User: What surface of the target does this 74-residue minibinder cover? The target is a putative DnaT-like domain-containing protein from Clostridia.

Target sequence: MFKKGINSYLNLDEANELIDGIDTTGKWRELTDGERKQYLILATVHIDSLMLTSRKHSAEQILQFPRGRNSEVPRAVLMAQALEALTLSDTQAMQRISLREQGVTSIKLGNTSESYSDDSNSSSKQNNELKSKVAMSLMRPYMLGSAVMI

Starting binder: SFYFDIGDNKVKYTNPDSPKYKVEKKEDKDGNPRFLITLYVPYIDDDTKFYIFIKDGFLNIEDQDGRIFMFPIQ

Co-folded model of the target and the binder:
Amino acid sequence: MFKKGINSYLNLDEANELIDGIDTTGKWRELTDGERKQYLILATVHIDSLMLTSRKHSAEQILQFPRGRNSEVPRAVLMAQALEALTLSDTQAMQRISLREQGVTSIKLGNTSESYSDDSNSSSKQNNELKSKVAMSLMRPYMLGSAVMI
Amino acid sequence: SFYFDIGDNKVKYTNPDSPKYKVEKKEDKDGNPRFLITLYVPYIDDDTKFYIFIKDGFLNIEDQDGRIFMFPIQ
Repeated sequence: MFKKGINSYLNLDEANELIDGIDTTGKWRELTDGERKQYLILATVHIDSLMLTSRKHSAEQILQFPRGRNSEVPRAVLMAQALEALTLSDTQAMQRISLREQGVTSIKLGNTSESYSDDSNSSSKQNNELKSKVAMSLMRPYMLGSAVMI
Repeated sequence: SFYFDIGDNKVKYTNPDSPKYKVEKKEDKDGNPRFLITLYVPYIDDDTKFYIFIKDGFLNIEDQDGRIFMFPIQ
């Protein structure tokens, strides 16, 4: 089942309008409706798994947004779902994200070298991050922030 | 960034979108220590509250809805 307000902030038509406007790869257009719905649901789970400020607007609502006194889902959250879903569907982007999360710092093969950051290992974190960095940036004002032991 | 101590551990809390915070030392129902953080959230013009505590080798954060997020102590 795919339904706005149950497992997605956007319905399929709304998501397609937002994503078609920002998808430079054209890959979203090649997906079936079933695949698009799956990525939109997964993006919603990612957003709802973040450490969010305040509380649900209504105790009866299924999704985490809207929050606090705000009775509407913020536009930034809708765009974050669209961007996250698009990133999740992009195999090349997900491959780059996966290598970065594994902490690959340097690979030297013959005369070729490539460097990756080793300052994070998301497999050991509680997933207080999104795969899309732009979506993460949009969500930051709604989040509690981060805490680490030092 | 904000720094505070929980037992022998030092915690760094970072929230670039919340310029104000209040930290209060509390206890849970079993007497275990925890910290109540109150942050001002500009977009709702109101405070948000959450708890930070250490339990079973994890740094725990509990939000206002009672959801708990656990981070291993390294």

Reply: It covers the target's terminal strand, S146 to M149, the neighboring L144, and loops around M51 and R67. The binder's second strand pairs with that terminal strand. Every structure and binding outcome here is predicted, with nothing measured.

User: Does changing the binder with L39N, I61L and I73L leave binding intact?

Reply: No, predicted binding is impaired, so the start remains the current lead. Binder position 61 loses its fit against target M51, and position 39 stops grazing target L144, while position 73 still meets target M149. Lost hydrophobic contact may be responsible, but no change is isolated.

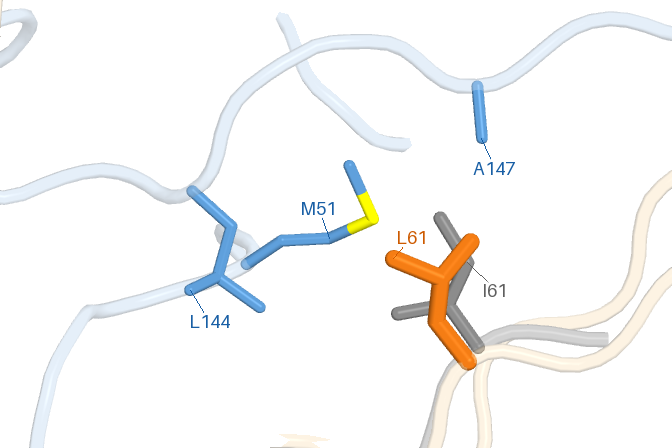
Binder I61L near target M51, L144 and A147, with the old side chain gray, the new one orange and target residues blue. These views use one predicted model apiece and draw its polar contacts as dashes; a bond that most other predictions lack is treated as absent in the text.

User: If I introduce L59R, does binding go down?

Reply: Yes, predicted binding drops sharply. Binder L59, in the sixth strand, rests against target A147 and M149. The variant cannot be placed reliably, probably because a long, charged side chain suits this nonpolar patch poorly.

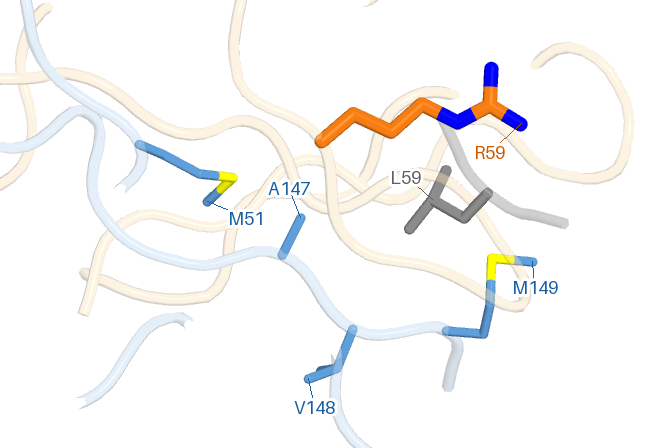
Binder L59R laid onto the earlier pose, near target M51, A147, V148 and M149.

User: Say whether Y13F raises binding.

Reply: It does in the prediction, and this becomes the current lead. The second-strand tyrosine hydrogen-bonds to the backbone of target L144. Phenylalanine gives up that bond but lies along target L144 through A147, suggesting that broader nonpolar contact outweighs the hydroxyl.

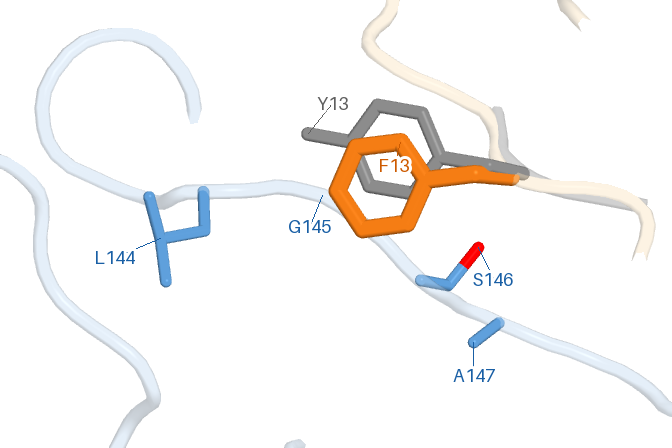
Binder Y13F beside target L144, G145, S146 and A147.

User: I only have budget for variants that improve binding. Does K12I qualify?

Reply: It doesn't; predicted binding is flat. Isoleucine loses some contact with target V148 but keeps the backbone hydrogen bond to it, which needs no particular side chain. The current lead keeps K12.

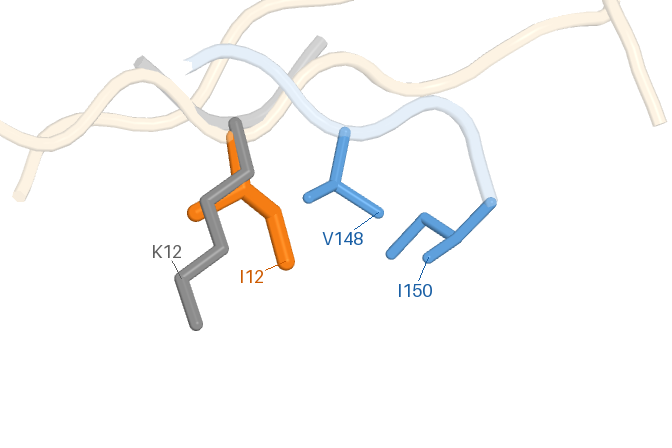
Binder K12I beside target V148 and I150.

User: With V11M, Q64N and R67S together, is binding stronger or weaker?

Reply: Much weaker, as modelled, and the pose shifts. Binder R67, in the seventh strand, hydrogen-bonds to the backbones of target D48 and L50; serine holds no lasting contact. Binder N64 only grazes target S54, while binder M11 adds target V148. Losing the arginine's bonds is a plausible cause, though not isolated.

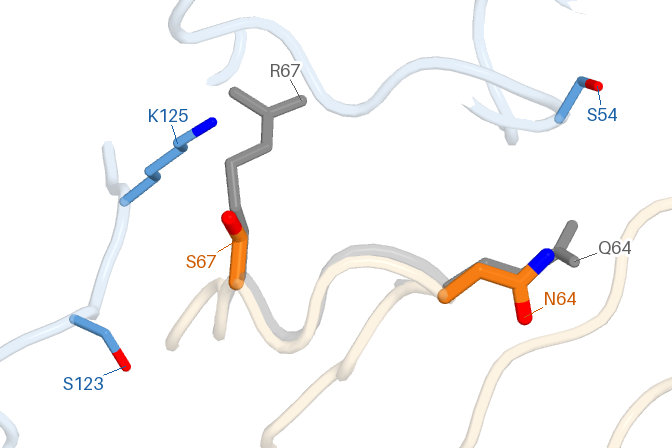
Binder R67S and Q64N, with the old binder laid onto the new pose, near target S54, S123 and K125.

User: Describe the predicted binding consequence of V11M alone.

Reply: None. Methionine reaches target V148 as well as M149, but binder L59 loses target M149. The current lead keeps V11, and the previous decline probably involves the other changes.

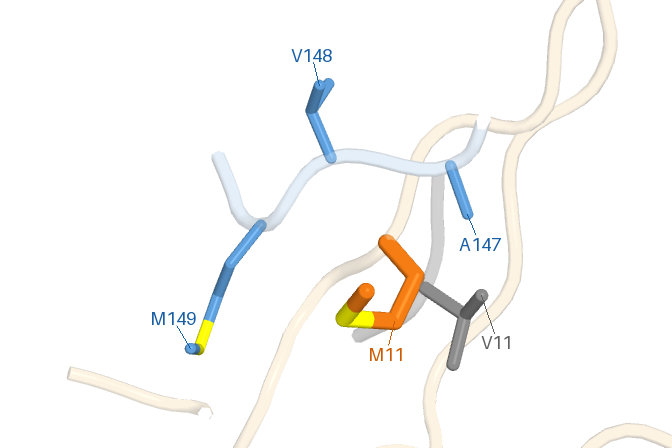
Binder V11M beside target A147, V148 and M149.

User: Does P16S leave binding intact?

Reply: Yes, predicted binding is essentially untouched. Serine in this binder loop meets target R140 more fully than proline does, while contacts elsewhere come and go. It is not carried forward.

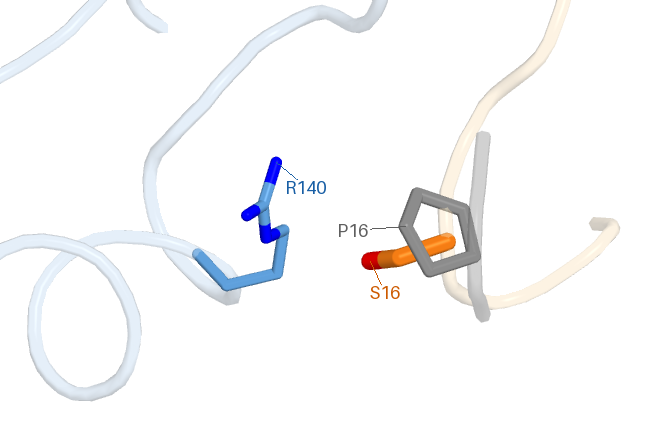
Binder P16S beside target R140.

User: So if I introduce T14E, does binding go down?

Reply: No, it is expected to hold steady. Both residues pair with target S146 through the backbone, which may explain the tolerance. The current lead keeps T14.

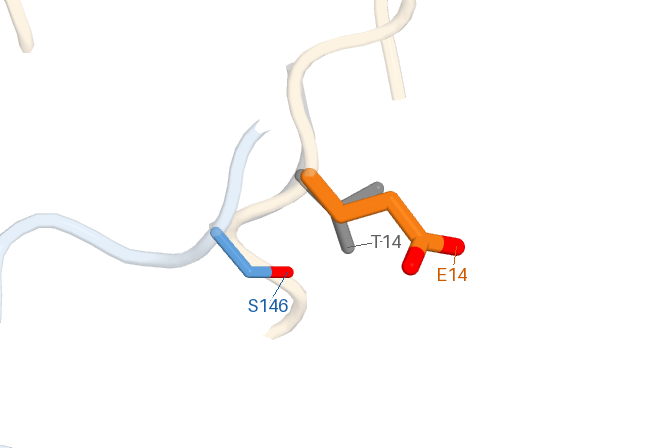
Binder T14E beside target S146.

User: Say whether combining K12I, R67H and F69I raises binding.

Reply: It doesn't; it greatly lowers predicted binding, leaving no dependable pose. In the current lead, R67 bonds to the target backbone and F69 covers target L50 and M51. Since K12I alone is tolerated, suspicion falls on those seventh-strand changes, separately or together.

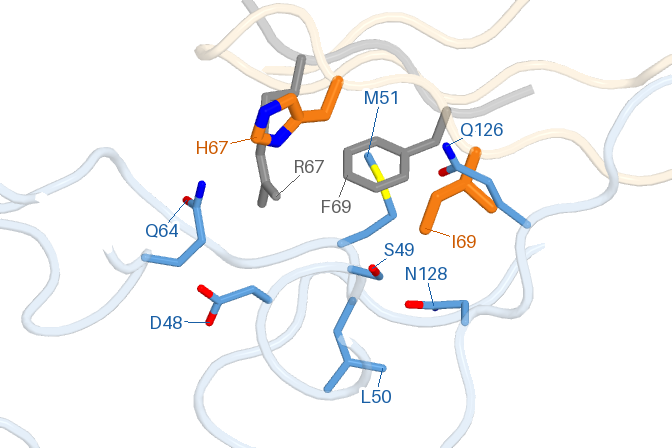
Binder F69I and R67H near target D48, L50, M51 and Q64.

User: Does a variant with N9H, L39R and I73K earn a place in my budget?

Reply: It qualifies; predicted binding goes up, and all three enter the current lead. Binder R39, in the fourth strand, hydrogen-bonds to the backbone of target M143, whereas leucine only brushes target L144. Binder positions 9 and 73 still touch target M149, and binder Y43 gains hydrogen bonds to target T53 and N70. The added bonds may help, but no single change can take credit.

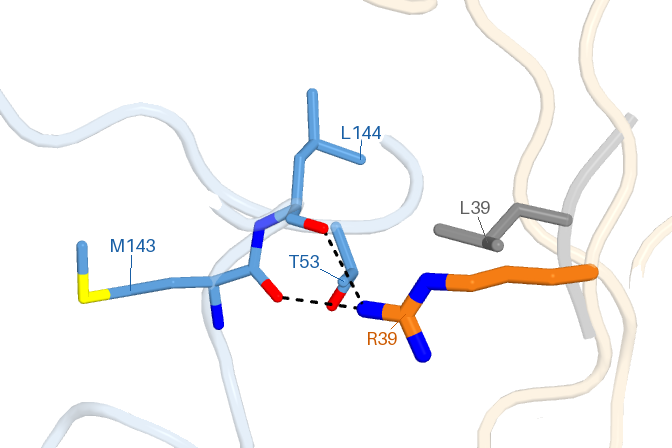
Binder L39R near target T53, M143 and L144.

User: Pick the word for binding with Y43N, D45Y and F53Y: stronger or weaker?

Reply: Weaker, by prediction. Binder loop position 43 still touches target Y142 but loses its bonds to target T53 and N70. Binder position 45 loses a backbone hydrogen bond with target R69, and binder position 53 has no stable contact either way. The missing bonds may explain the decline.

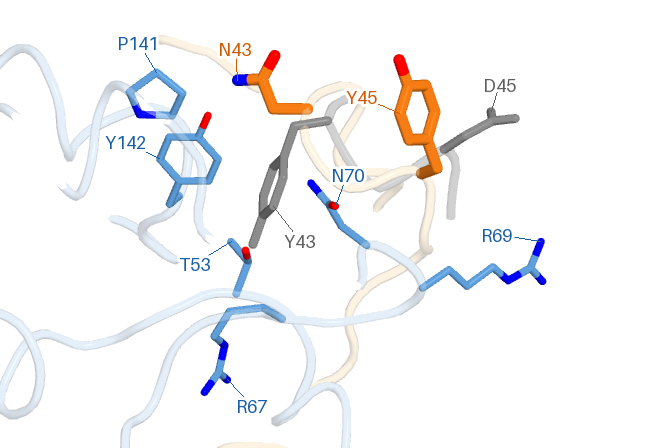
Binder Y43N and D45Y near target T53, R69, N70 and Y142.

User: Give me a verdict on the predicted effect of F50L.

Reply: Decline. This fifth-strand position still touches target L144, but binder F13 loses target L144 and G145, and binder Y43 loses its bond to target T53. The larger ring may brace the surrounding interface.

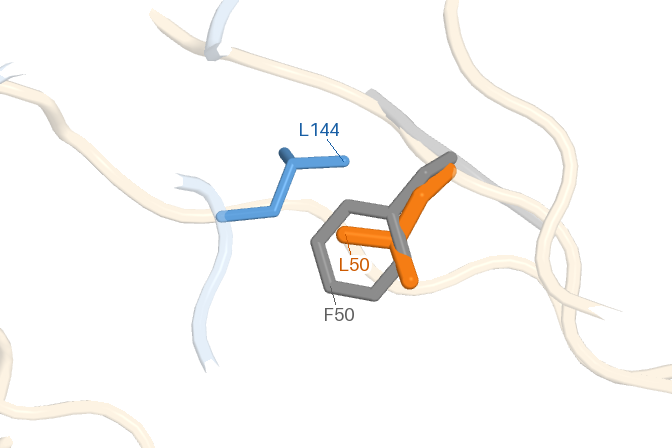
Binder F50L beside target L144.

User: Does Y43N alone leave binding intact?

Reply: No, it impairs predicted binding. Tyrosine bonds to target T53 and N70 and leans on target Y142, while asparagine keeps none of these contacts. The loop appears to need the ring's reach, and Y43 stays.

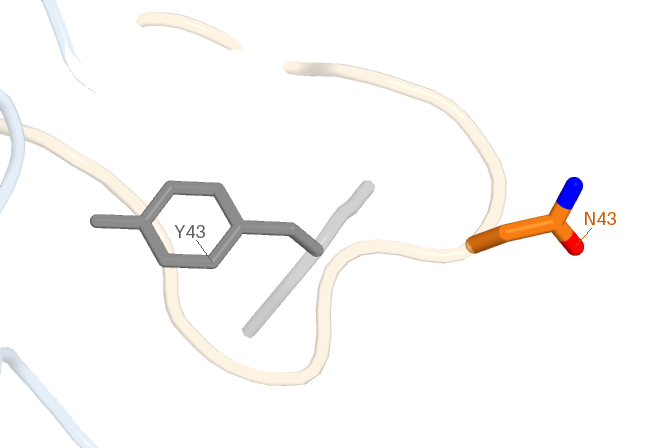
Binder Y43N, with the old binder laid onto the new pose.

User: If I introduce N15H, does binding go down?

Reply: No, predicted binding goes up, and H15 joins the current lead. The loop asparagine bonds to the backbone of target L144. Histidine instead bonds to the backbones of target R140 and M143 and rests on target G145, so its polar ring seems to fit this stretch better.

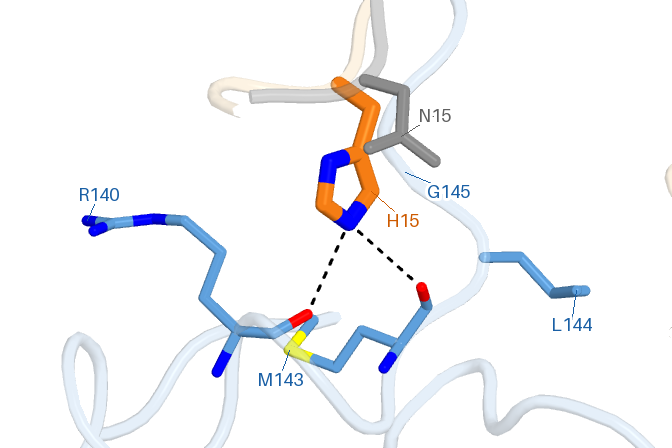
Binder N15H near target R140, M143, L144 and G145.

User: Say whether I61A, D65A and F69Y together raise binding.

Reply: They don't; computed binding falls steeply. Binder A61 scarcely reaches target M51, and binder Y69 loses target L50. Replacing binder D65 removes a salt bridge to target R67 and a bond to the backbone of target K56. Both nonpolar and polar losses could contribute.

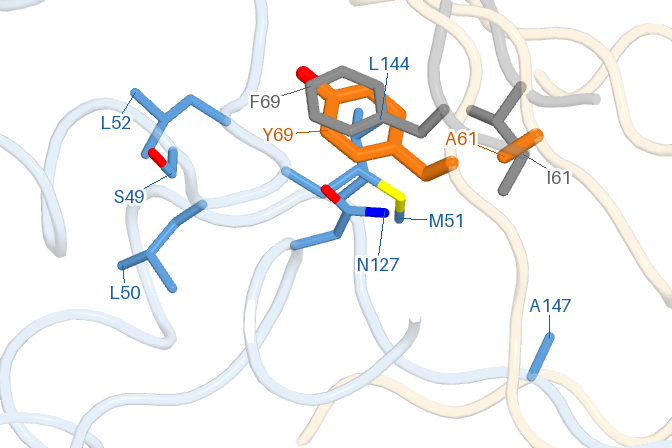
Binder F69Y and I61A near target L50, M51, L144 and A147.

User: Does the combination of K12V, D17W and F50Y qualify for my budget?

Reply: It doesn't; predicted binding goes down. Binder V12 still pairs with target V148, binder Y50 still meets target L144, and binder position 17 has no lasting contact. Binder H15 loses its bonds to the target backbone, which may matter, but the contacts don't reveal which change is responsible.

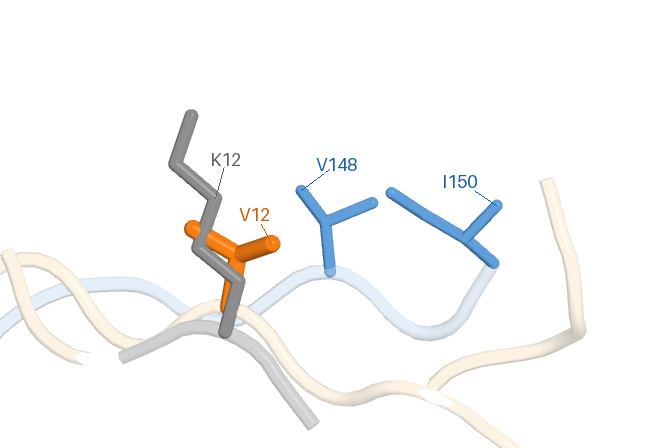
Binder K12V beside target V148 and I150.

User: Is binding stronger or weaker with I61V?

Reply: Neither; it is predicted to be about equal. Valine is smaller but similarly branched and still reaches target M51, which may be enough. The current lead keeps I61.

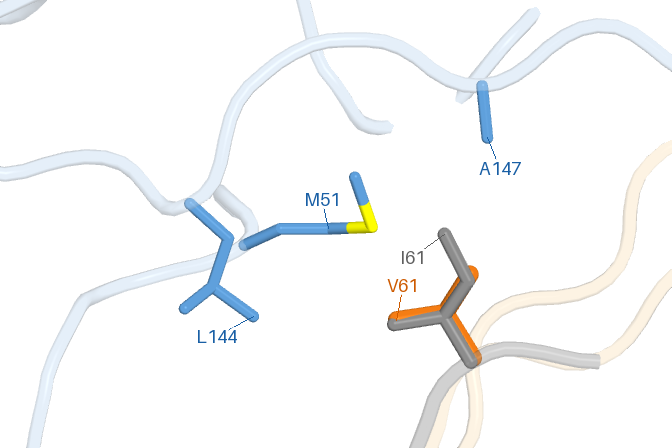
Binder I61V near target M51, L144 and A147.

User: Which design is best overall, and what does this target want?

Reply: The best carries N9H, Y13F, N15H, L39R and I73K. Its predicted binding is far better than the start's, with a confidently modelled interface.

Final binder: SFYFDIGDHKVKFTHPDSPKYKVEKKEDKDGNPRFLITRYVPYIDDDTKFYIFIKDGFLNIEDQDGRIFMFPKQ

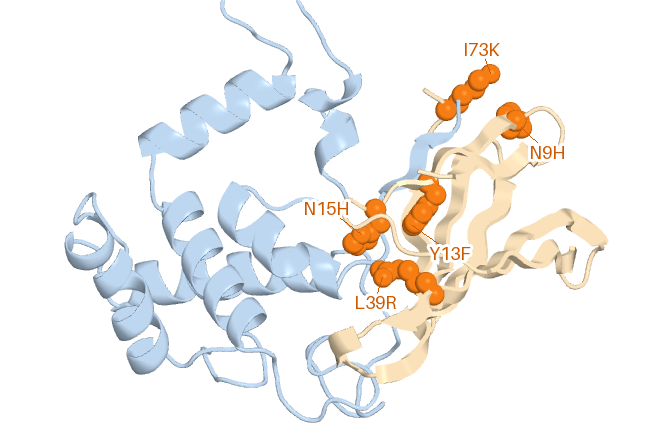
The final complex, with the target pale blue, the binder pale orange and side chains that differ from the start as orange spheres.

The predictions favor backbone pairing of binder positions 10, 12 and 14 with the target's end, with some side-chain freedom at 11, 12 and 14. They favor nonpolar cover for target M51, L144, A147 and M149: phenylalanine at binder 13 and 50, leucine at 59, isoleucine or valine at 61, and probably phenylalanine at 69.

Around that core, they favor hydrogen bonds from binder H15 and Y43. Binder R39, D65 and R67 also look useful, though that evidence comes only from combined changes. They argue against arginine at binder 59, leucine at 50, asparagine at 43, and combinations that strip the polar contacts from 65 or 67.